Student: The target is a DUF982 domain-containing protein from Hyphomicrobiales. Its site combines a strand, nearby loops and a helical surface of hydrophobic and charged residues. The binder is a nanobody.

Target sequence: MVQRLDIRSARYDRMGECVLMNGRQITLAVTRDALEALYDRAFEPEEAVLKAVEEVRRLTRLAEIVPADDGRVLITREWLLNHGRYLPAGAQGR

Starting nanobody: EVQLQASGGGLVQAGGSLRLSCAASGRISVIYEMAWFRQAPGKEREFVTAIAWIDGSTSYTDSVKGRFTISRDNAKNTVYLEMNSLKPEDTAVYYCATETFEFRDNPGELERTTYWGQGTQVTVSS

Co-folded model of the target and the binder:
Amino acid sequence: MVQRLDIRSARYDRMGECVLMNGRQITLAVTRDALEALYDRAFEPEEAVLKAVEEVRRLTRLAEIVPADDGRVLITREWLLNHGRYLPAGAQGR
Amino acid sequence: EVQLQASGGGLVQAGGSLRLSCAASGRISVIYEMAWFRQAPGKEREFVTAIAWIDGSTSYTDSVKGRFTISRDNAKNTVYLEMNSLKPEDTAVYYCATETFEFRDNPGELERTTYWGQGTQVTVSS
């Protein structure tokens, strides 16, 4: 568990419209619209990558309650809306 | 590409205090973490303390807990180490290190990279 999401790199995946954040054993995928919901603004692909990396500790903590599926933990806008209690303070009313 | 400049070392008597600083400069996209390591003569380099850049969370090796405090100034890309209640066993060369995410050959891809500064000597006399 401690090494599950030790993020080493990040890039934008245009096919999935998400930031892929690669750990040692697991990849964290955060969709662009999830980031836009969390921060109430639009992101271009490079902006999304930078933002996700800036927020990597918070995103990793959020992702700890999501089971990995096929080596990937996926955070979508829909997941966030269904799990609003886990949004950062201040994001819950958005 | 990234340069680390550490300062503040010196000679101090046991029970005394020192404050180290380490500033990062150069081409920096995102600082992930800054840390201090130390190396005593004849020993391997060991972790002392780190601070995560985004949320300020800290970690300390057990032998320095309660005596050392790491802090940061995000605007200056600088980390500080306040060392109190110094002991002779704290004598070492202290190294700062940073982990950053940097655009390498692909502008859409960030990679985690570690940079090391030159050390600064801390000597604690009895």
């Amino acid at each position: 568990m401690v090494q599950r999401l030790d993020i080493r790199s990040a890039r934008y995946d245009r096919m999935g419209e998400c930031v892929l954040m690669n750990g040692r054993q697991i990849t964290l995928a955060v969709t662009r619209d999830a980031l836009e919901a969390l921060y109430d603004r639009a992101f271009e692909p490079e902006e999304a990558v930078l933002k996700a990396v800036e927020e990597v500790r918070r995103l990793t903590r959020l992702a700890e309650i999501v089971p990995a599926d096929d080596g990937r933990v996926l955070i979508t806008r829909e997941w966030l809306l269904n799990h609003g209690r886990y949004l950062p303070a201040g994001a819950q009313g958005r | 590409e990234v340069q680390l400049q550490a300062s503040g070392g010196g000679l101090v008597q046991a029970g005394g205090s020192l404050r180290l600083s380490c500033a990062a400069s150069g081409r920096i996209s995102v600082i992930y973490e800054m840390a201090w390591f130390r190396q005593a003569p004849g020993k391997e380099r060991e972790f002392v303390t780190a601070i995560a850049w985004i949320d300020g969370s800290t970690s300390y090796t057990d032998s320095v807990k309660g005596r050392f405090t790491i802090s940061r100034d995000n605007a200056k890309n600088t980390v500080y180490l306040e060392m109190n209640s110094l002991k002779p066993e704290d004598t070492a060369v202290y190294y700062c290190a940073t982990e950053t995410f940097e655009f390498r050959d692909n502008p859409g891809e960030l990679e985690r990279t570690t940079y090391w500064g030159q050390g600064t000597q801390v000597t604690v006399s009895s």

Tutor: Numbering runs sequentially along each chain, without an antibody scheme. Every structure and outcome here is a computed prediction, untested by experiment. Each variant is built on the best design so far, the template, and compared with it.

Student: In CDR3, binder Phe101 rests against target Ile7, Arg8 and Val53, while binder Gly108 grazes target Ala10, Arg11, Tyr12 and Val49. What is the expected outcome of changing phenylalanine 101 to leucine and glycine 108 to leucine?

Tutor: Probably diminished binding. No reliable bound arrangement emerges, and this pair alone cannot tell us which replacement is responsible.

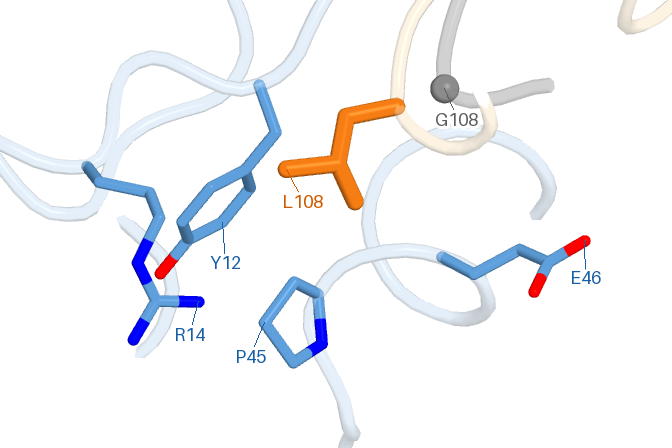
Glycine 108 to leucine, with the old residue gray, the new one orange, and target Tyr12, Arg14, Pro45 and Glu46 blue. Each close-up shows one of several predicted models, with close polar atoms joined by dashes; the discussion ignores those that don't recur across predictions.

Student: How does phenylalanine 101 to leucine alone, beside target Ile7, Arg8 and Val53, affect the favourability of binding?

Tutor: It is predicted to go down, again without a dependable placement. Leucine may be too small to fill the space between strand and helix.

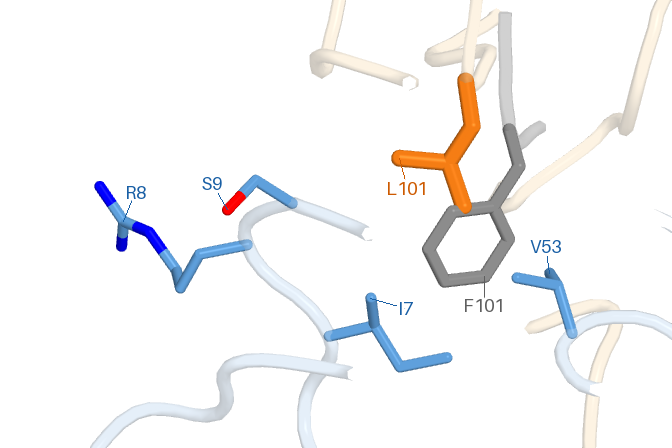
Phenylalanine 101 to leucine, with target Ile7, Arg8, Ser9 and Val53.

Student: Binder Leu110 lies against target Val49, Leu50 and Val53 and shares a backbone hydrogen bond with Ala10. Would you expect leucine 110 to aspartate to destabilise the complex?

Tutor: Yes, it is likely destabilised. The binder's position becomes uncertain, plausibly because burying a charge against hydrophobic side chains is costly.

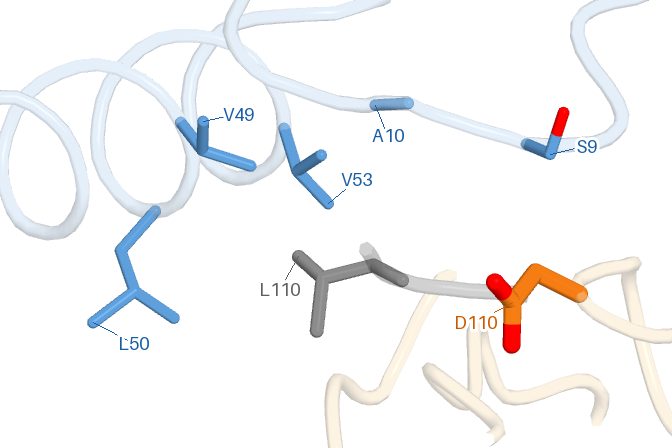
Leucine 110 to aspartate, overlaid on the template's pose, with target Ser9, Ala10, Val49, Leu50 and Val53.

Student: And the verdict on leucine 110 to phenylalanine, on that same patch?

Tutor: Detrimental, by prediction, with no convincing bound structure. Hydrophobicity alone seems insufficient, and this ring may fit poorly in the present template.

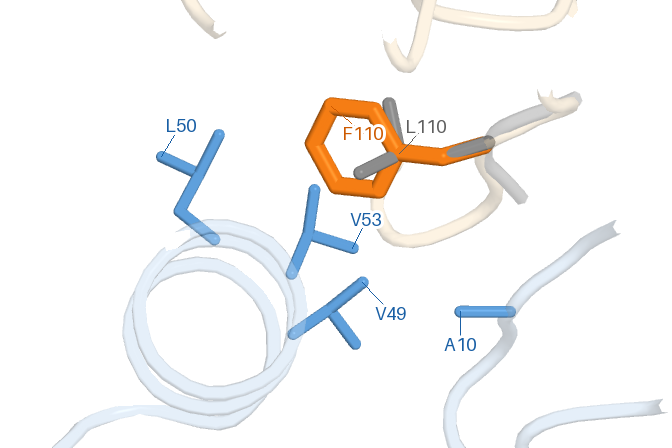
Leucine 110 to phenylalanine, with target Ala10, Val49, Leu50 and Val53.

Student: Back beside target Ile7, Arg8 and Val53, does phenylalanine 101 to tryptophan retain, exceed or fall short of the template's binding?

Tutor: Predicted binding far exceeds it, and this variant becomes the template. Trp101 keeps those contacts and adds target Ser9 and Val56, so its larger ring probably bridges strand and helix more fully. Binder Tyr32 also gains packing and hydrogen bonds with target Arg57.

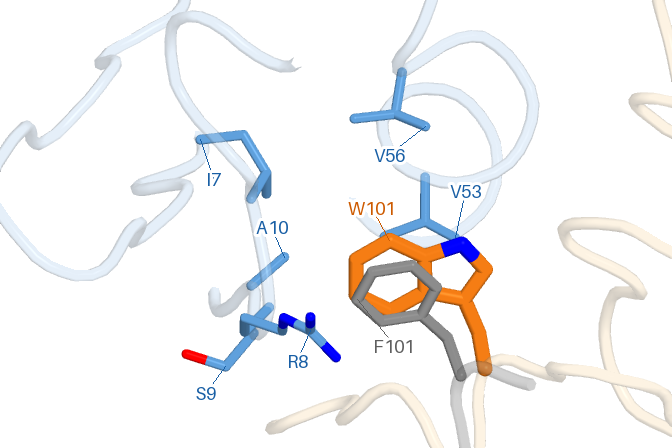
Phenylalanine 101 to tryptophan, with target Ile7, Arg8, Ser9, Ala10, Val53 and Val56.

Student: In CDR1, binder Glu33 forms a salt bridge with target Arg57. Is glutamate 33 to asparagine better, worse or a tie?

Tutor: Far worse, as modelled. Asn33 only brushes that arginine, and binder Tyr32 loses its backbone hydrogen bond to it. The negative charge probably helps hold the arginine in place.

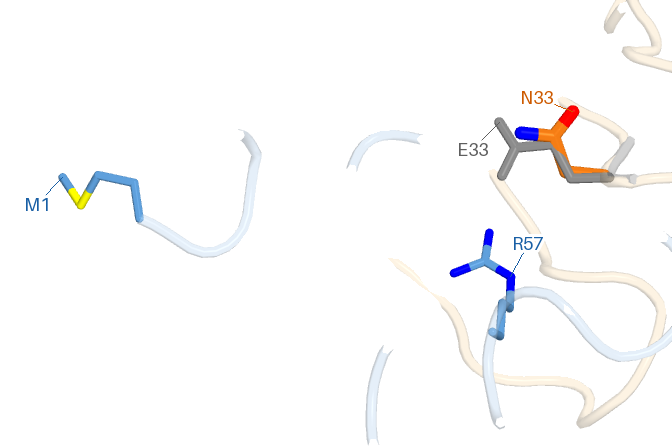
Glutamate 33 to asparagine, with target Met1 and Arg57.

Student: Binder Ala52, in CDR2, also touches target Arg57. What outcome is expected from alanine 52 to isoleucine?

Tutor: Probably greatly diminished binding. Ile52 still meets the arginine and binder Asp55 gains a salt bridge to it, but binder Tyr32 loses its hydrogen bonds there, and binder Val30 leaves target Glu54. The extra bulk may disturb the arrangement around the arginine.

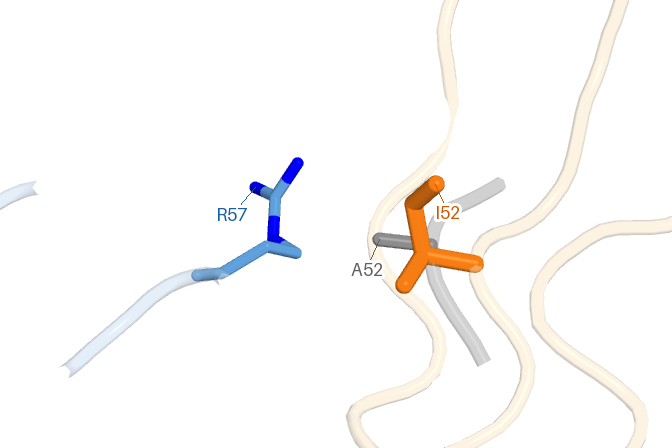
Alanine 52 to isoleucine, with target Arg57.

Student: Binder Gly108 skims target Ala10, Arg11 and Tyr12, and binder Glu109 leans on that arginine. How do glycine 108 to serine and glutamate 109 to aspartate together affect the favourability of binding?

Tutor: It drops sharply in the prediction. Ser108 gains a backbone hydrogen bond with target Tyr12 and contact with Glu46. However, binder Glu99 loses its salt bridge to target Arg8, and binder Tyr32 its backbone bond to target Arg57. The losses may outweigh the gains, though neither replacement can be singled out.

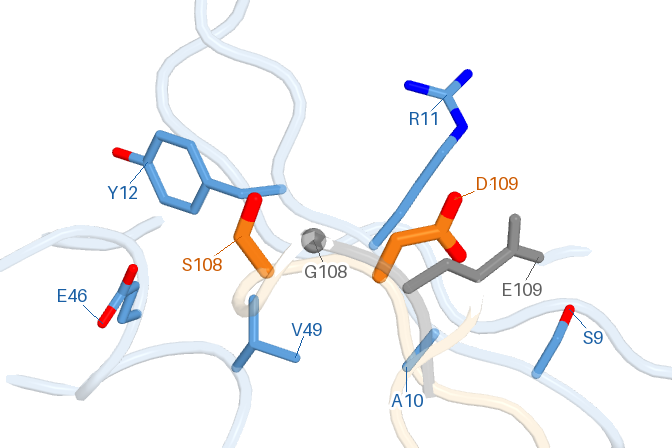
Glycine 108 to serine and glutamate 109 to aspartate, with target Ser9 through Tyr12, Glu46 and Val49.

Student: Binder Thr100, in CDR3, has no lasting contact with the target. Would threonine 100 to valine destabilise the complex?

Tutor: No, stability likely stays about the same. Valine does not engage the target either, which probably explains it. The template keeps threonine.

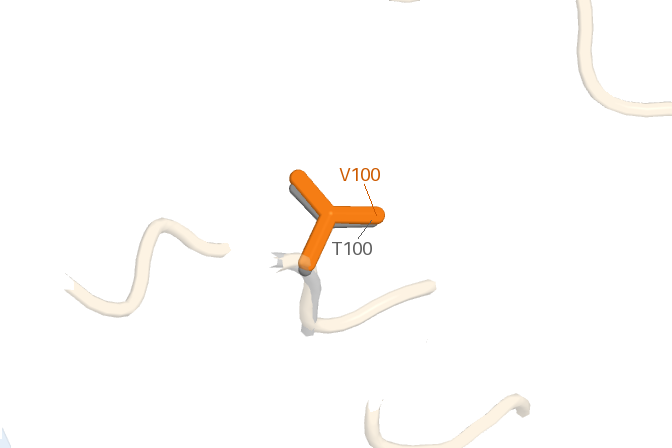
Threonine 100 to valine, with no target residue near enough to draw.

Student: Binder Val30, in CDR1, sits against target Glu54. Your verdict on valine 30 to arginine?

Tutor: Predicted to be strongly detrimental. Arg30 forms no salt bridge with that glutamate and merely grazes target Leu50, while binder Tyr32 loses its hydrogen bonds to target Arg57. A compact side chain seems to fit better.

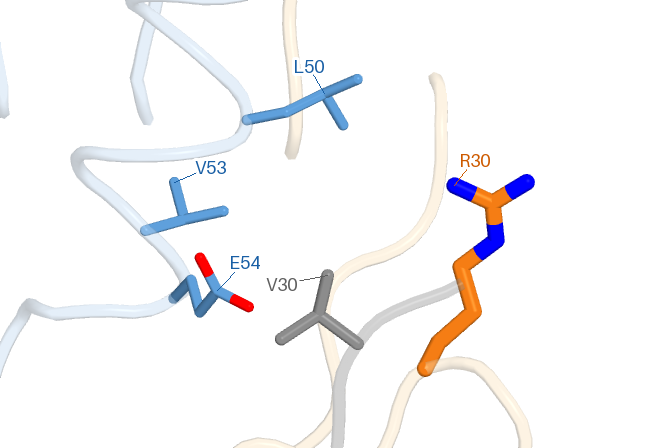
Valine 30 to arginine, with target Leu50, Val53 and Glu54.

Student: Binder Ser57, in CDR2, has no steady partner, and binder Leu110 covers target Val49, Leu50 and Val53. With serine 57 to aspartate and leucine 110 to tryptophan, does binding match, exceed or fall short of the template's?

Tutor: It is expected to exceed it, and both replacements enter the template. Binder Asp57 and Asp55 form salt bridges with target Arg57, which gives up its bridge to binder Glu33 and its hydrogen bonds to binder Tyr32. Trp110 keeps leucine's contacts, and binder Pro107 reaches target Glu46. Charge pairing, fuller hydrophobic cover or both could be responsible.

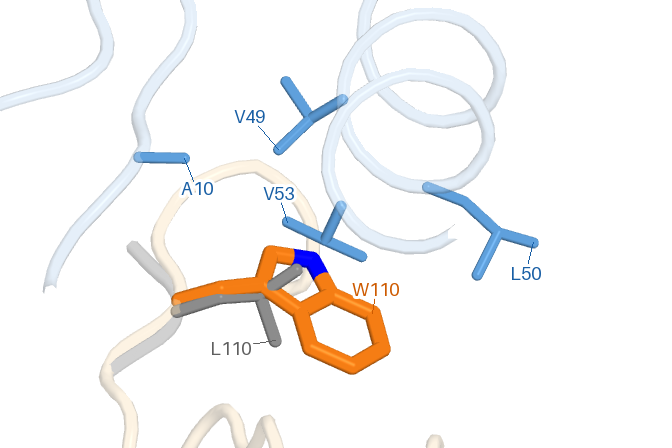
Leucine 110 to tryptophan, with target Ala10, Val49, Leu50 and Val53.

Student: Binder Gly108 now shares a backbone hydrogen bond with target Tyr12. Is glycine 108 to aspartate better, worse or a tie?

Tutor: A predicted tie, so glycine stays. Asp108 keeps the bond, rests on the tyrosine and forms a salt bridge with target Arg14. It also lies near target Glu46, where repulsion may cancel the gain.

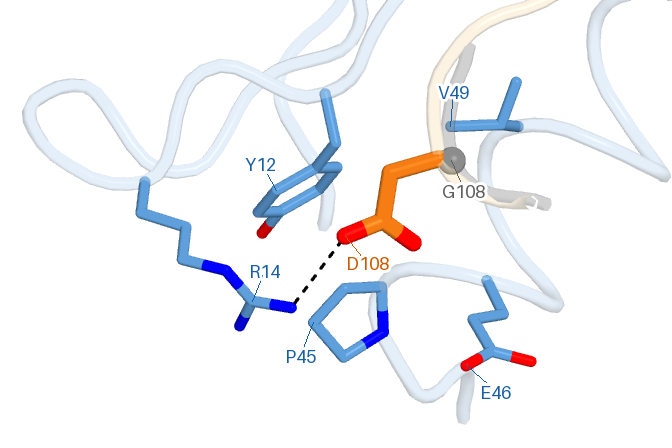
Glycine 108 to aspartate, with target Tyr12, Arg14, Pro45, Glu46 and Val49.

Student: Binder Tyr32 lies against target Val56 and Arg57. What do you expect from tyrosine 32 to isoleucine?

Tutor: Probably much weaker binding. Ile32 hardly reaches the valine and leaves the arginine, and binder Pro107 and Gly108 lose their contacts too. Binder Trp101 gains a hydrogen bond to the backbone of target Val53, but the broad tyrosine ring apparently matters more.

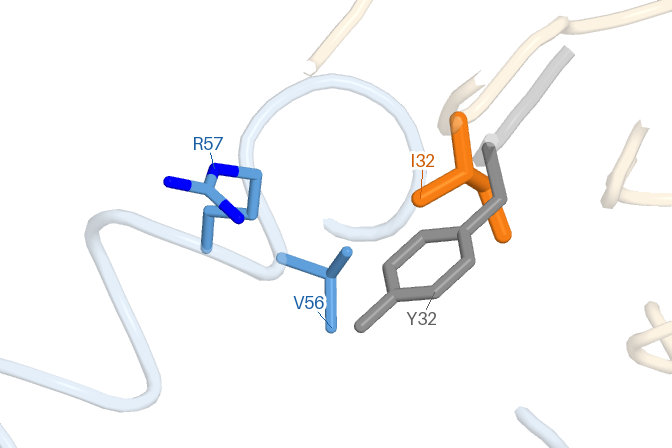
Tyrosine 32 to isoleucine, with target Val56 and Arg57.

Student: Binder Glu109 contacts target Arg11. How does glutamate 109 to tyrosine affect the favourability of binding?

Tutor: It is predicted to be essentially unaffected, and the template stands. Tyr109 only skims target Ser9, Ala10 and Arg11, while binder Val30, Pro107 and Gly108 lose contacts. The contacts do not explain this tolerance.

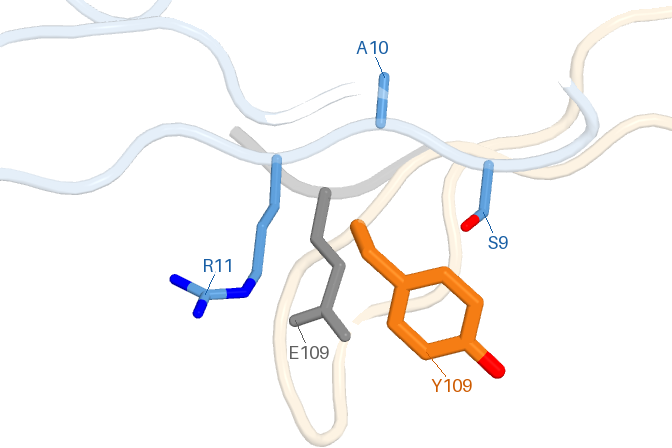
Glutamate 109 to tyrosine, with target Ser9, Ala10 and Arg11.

Student: Binder Pro107 touches target Glu46, and binder Tyr32 still covers target Val56 and Arg57. Would tyrosine 32 to isoleucine with proline 107 to glutamate destabilise the complex?

Tutor: Yes, it is likely much less stable. Ile32 again makes scant contact, Glu107 finds no regular partner, and binder Arg112 loses its salt bridge to target Asp6. Ile32 alone already carries a large predicted penalty, so the effect of Glu107 is unclear.

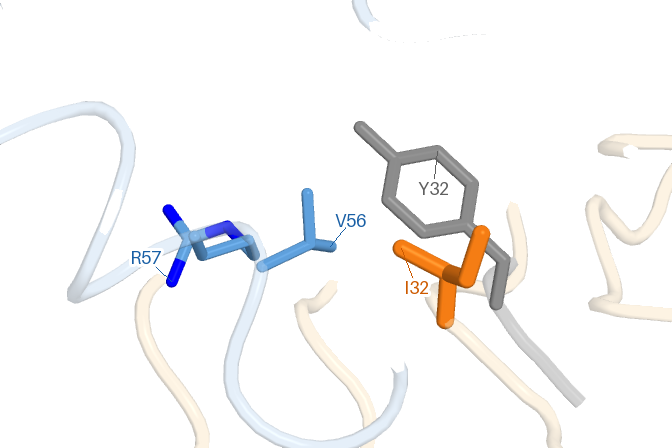
Tyrosine 32 to isoleucine in the paired variant, with target Val56 and Arg57.

Student: Binder Arg112, in CDR3, forms that bridge to target Asp6 and hydrogen bonds to the backbone of target Ile7 and Arg8, touching the latter despite their like charges. Verdict on arginine 112 to lysine?

Tutor: Neutral, as computed, so arginine stays. Lysine reproduces all these interactions, suggesting that either long, positive side chain serves, although binder Val30 slips off target Glu54.

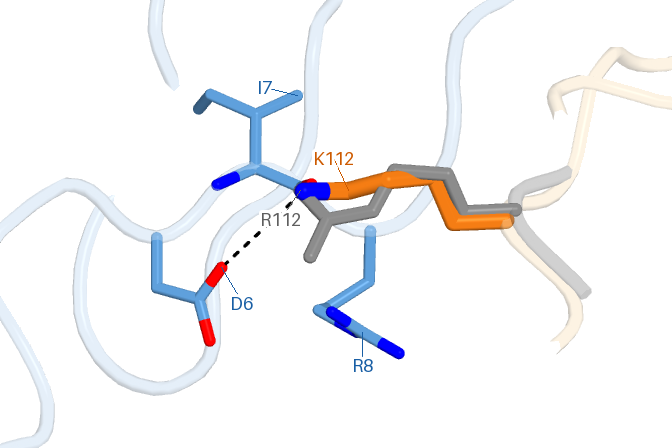
Arginine 112 to lysine, with target Asp6, Ile7 and Arg8.

Student: Take binder Gly108, with its backbone bond to target Tyr12. Does glycine 108 to glutamate retain, exceed or fall short of the template's binding?

Tutor: It exceeds it in the prediction and is carried forward. Glu108 keeps the bond, forms a salt bridge with target Arg14 and nestles against target Tyr12, Pro45 and Glu46. Being longer than aspartate, it probably reaches the arginine while holding its charge clear of the target's glutamate.

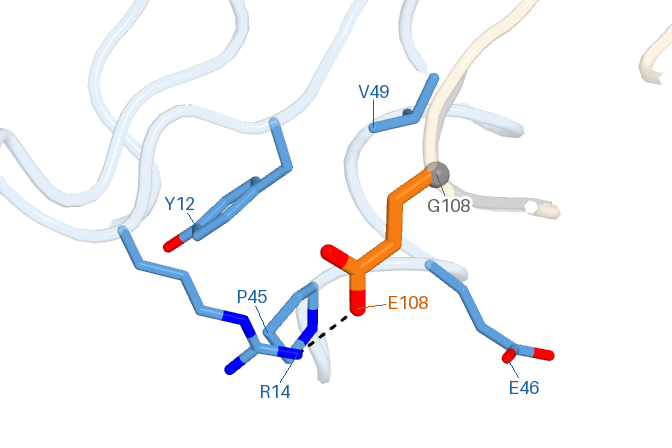
Glycine 108 to glutamate, with target Tyr12, Arg14, Pro45, Glu46 and Val49.

Student: Which design is best overall?

Tutor: The one combining serine 57 to aspartate, phenylalanine 101 to tryptophan, glycine 108 to glutamate and leucine 110 to tryptophan. It is predicted to bind far better than the start, with a confidently modelled interface.

Final sequence: EVQLQASGGGLVQAGGSLRLSCAASGRISVIYEMAWFRQAPGKEREFVTAIAWIDGDTSYTDSVKGRFTISRDNAKNTVYLEMNSLKPEDTAVYYCATETWEFRDNPEEWERTTYWGQGTQVTVSS

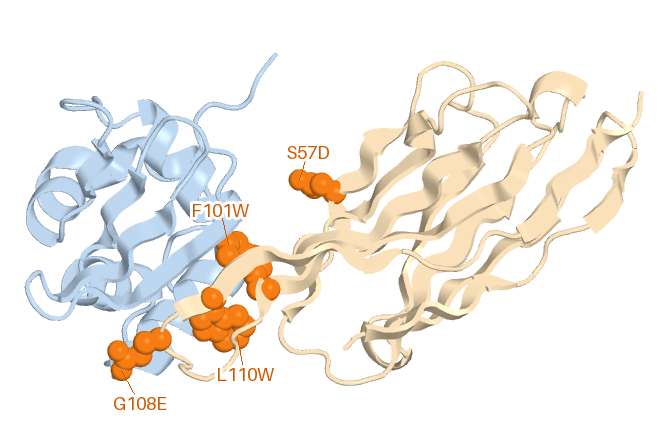
The final complex, with the target pale blue, the binder pale orange and the changed side chains as orange spheres.

Student: So what does this target want from a binder?

Tutor: The predictions favour a CDR3 that bonds to the backbone of the target's strand at Arg8, Ala10 and Tyr12 while covering the neighbouring helix. Tryptophan at binder position 101 gives the clearest gain. Position 110 accepts leucine, or tryptophan, seen only alongside binder Asp57. Glutamate suits 108, facing target Arg14, and arginine or lysine suits 112, facing target Asp6.

Around target Arg57, they favour acidic binder residues, a tyrosine at 32 and a small side chain at 52. Binder positions 100 and 109 tolerate the replacements tried. The predictions argue against leucine at 101, aspartate or phenylalanine at 110, isoleucine at 32 or 52, arginine at 30, and removing the charge at 33 while it pairs with the target's arginine.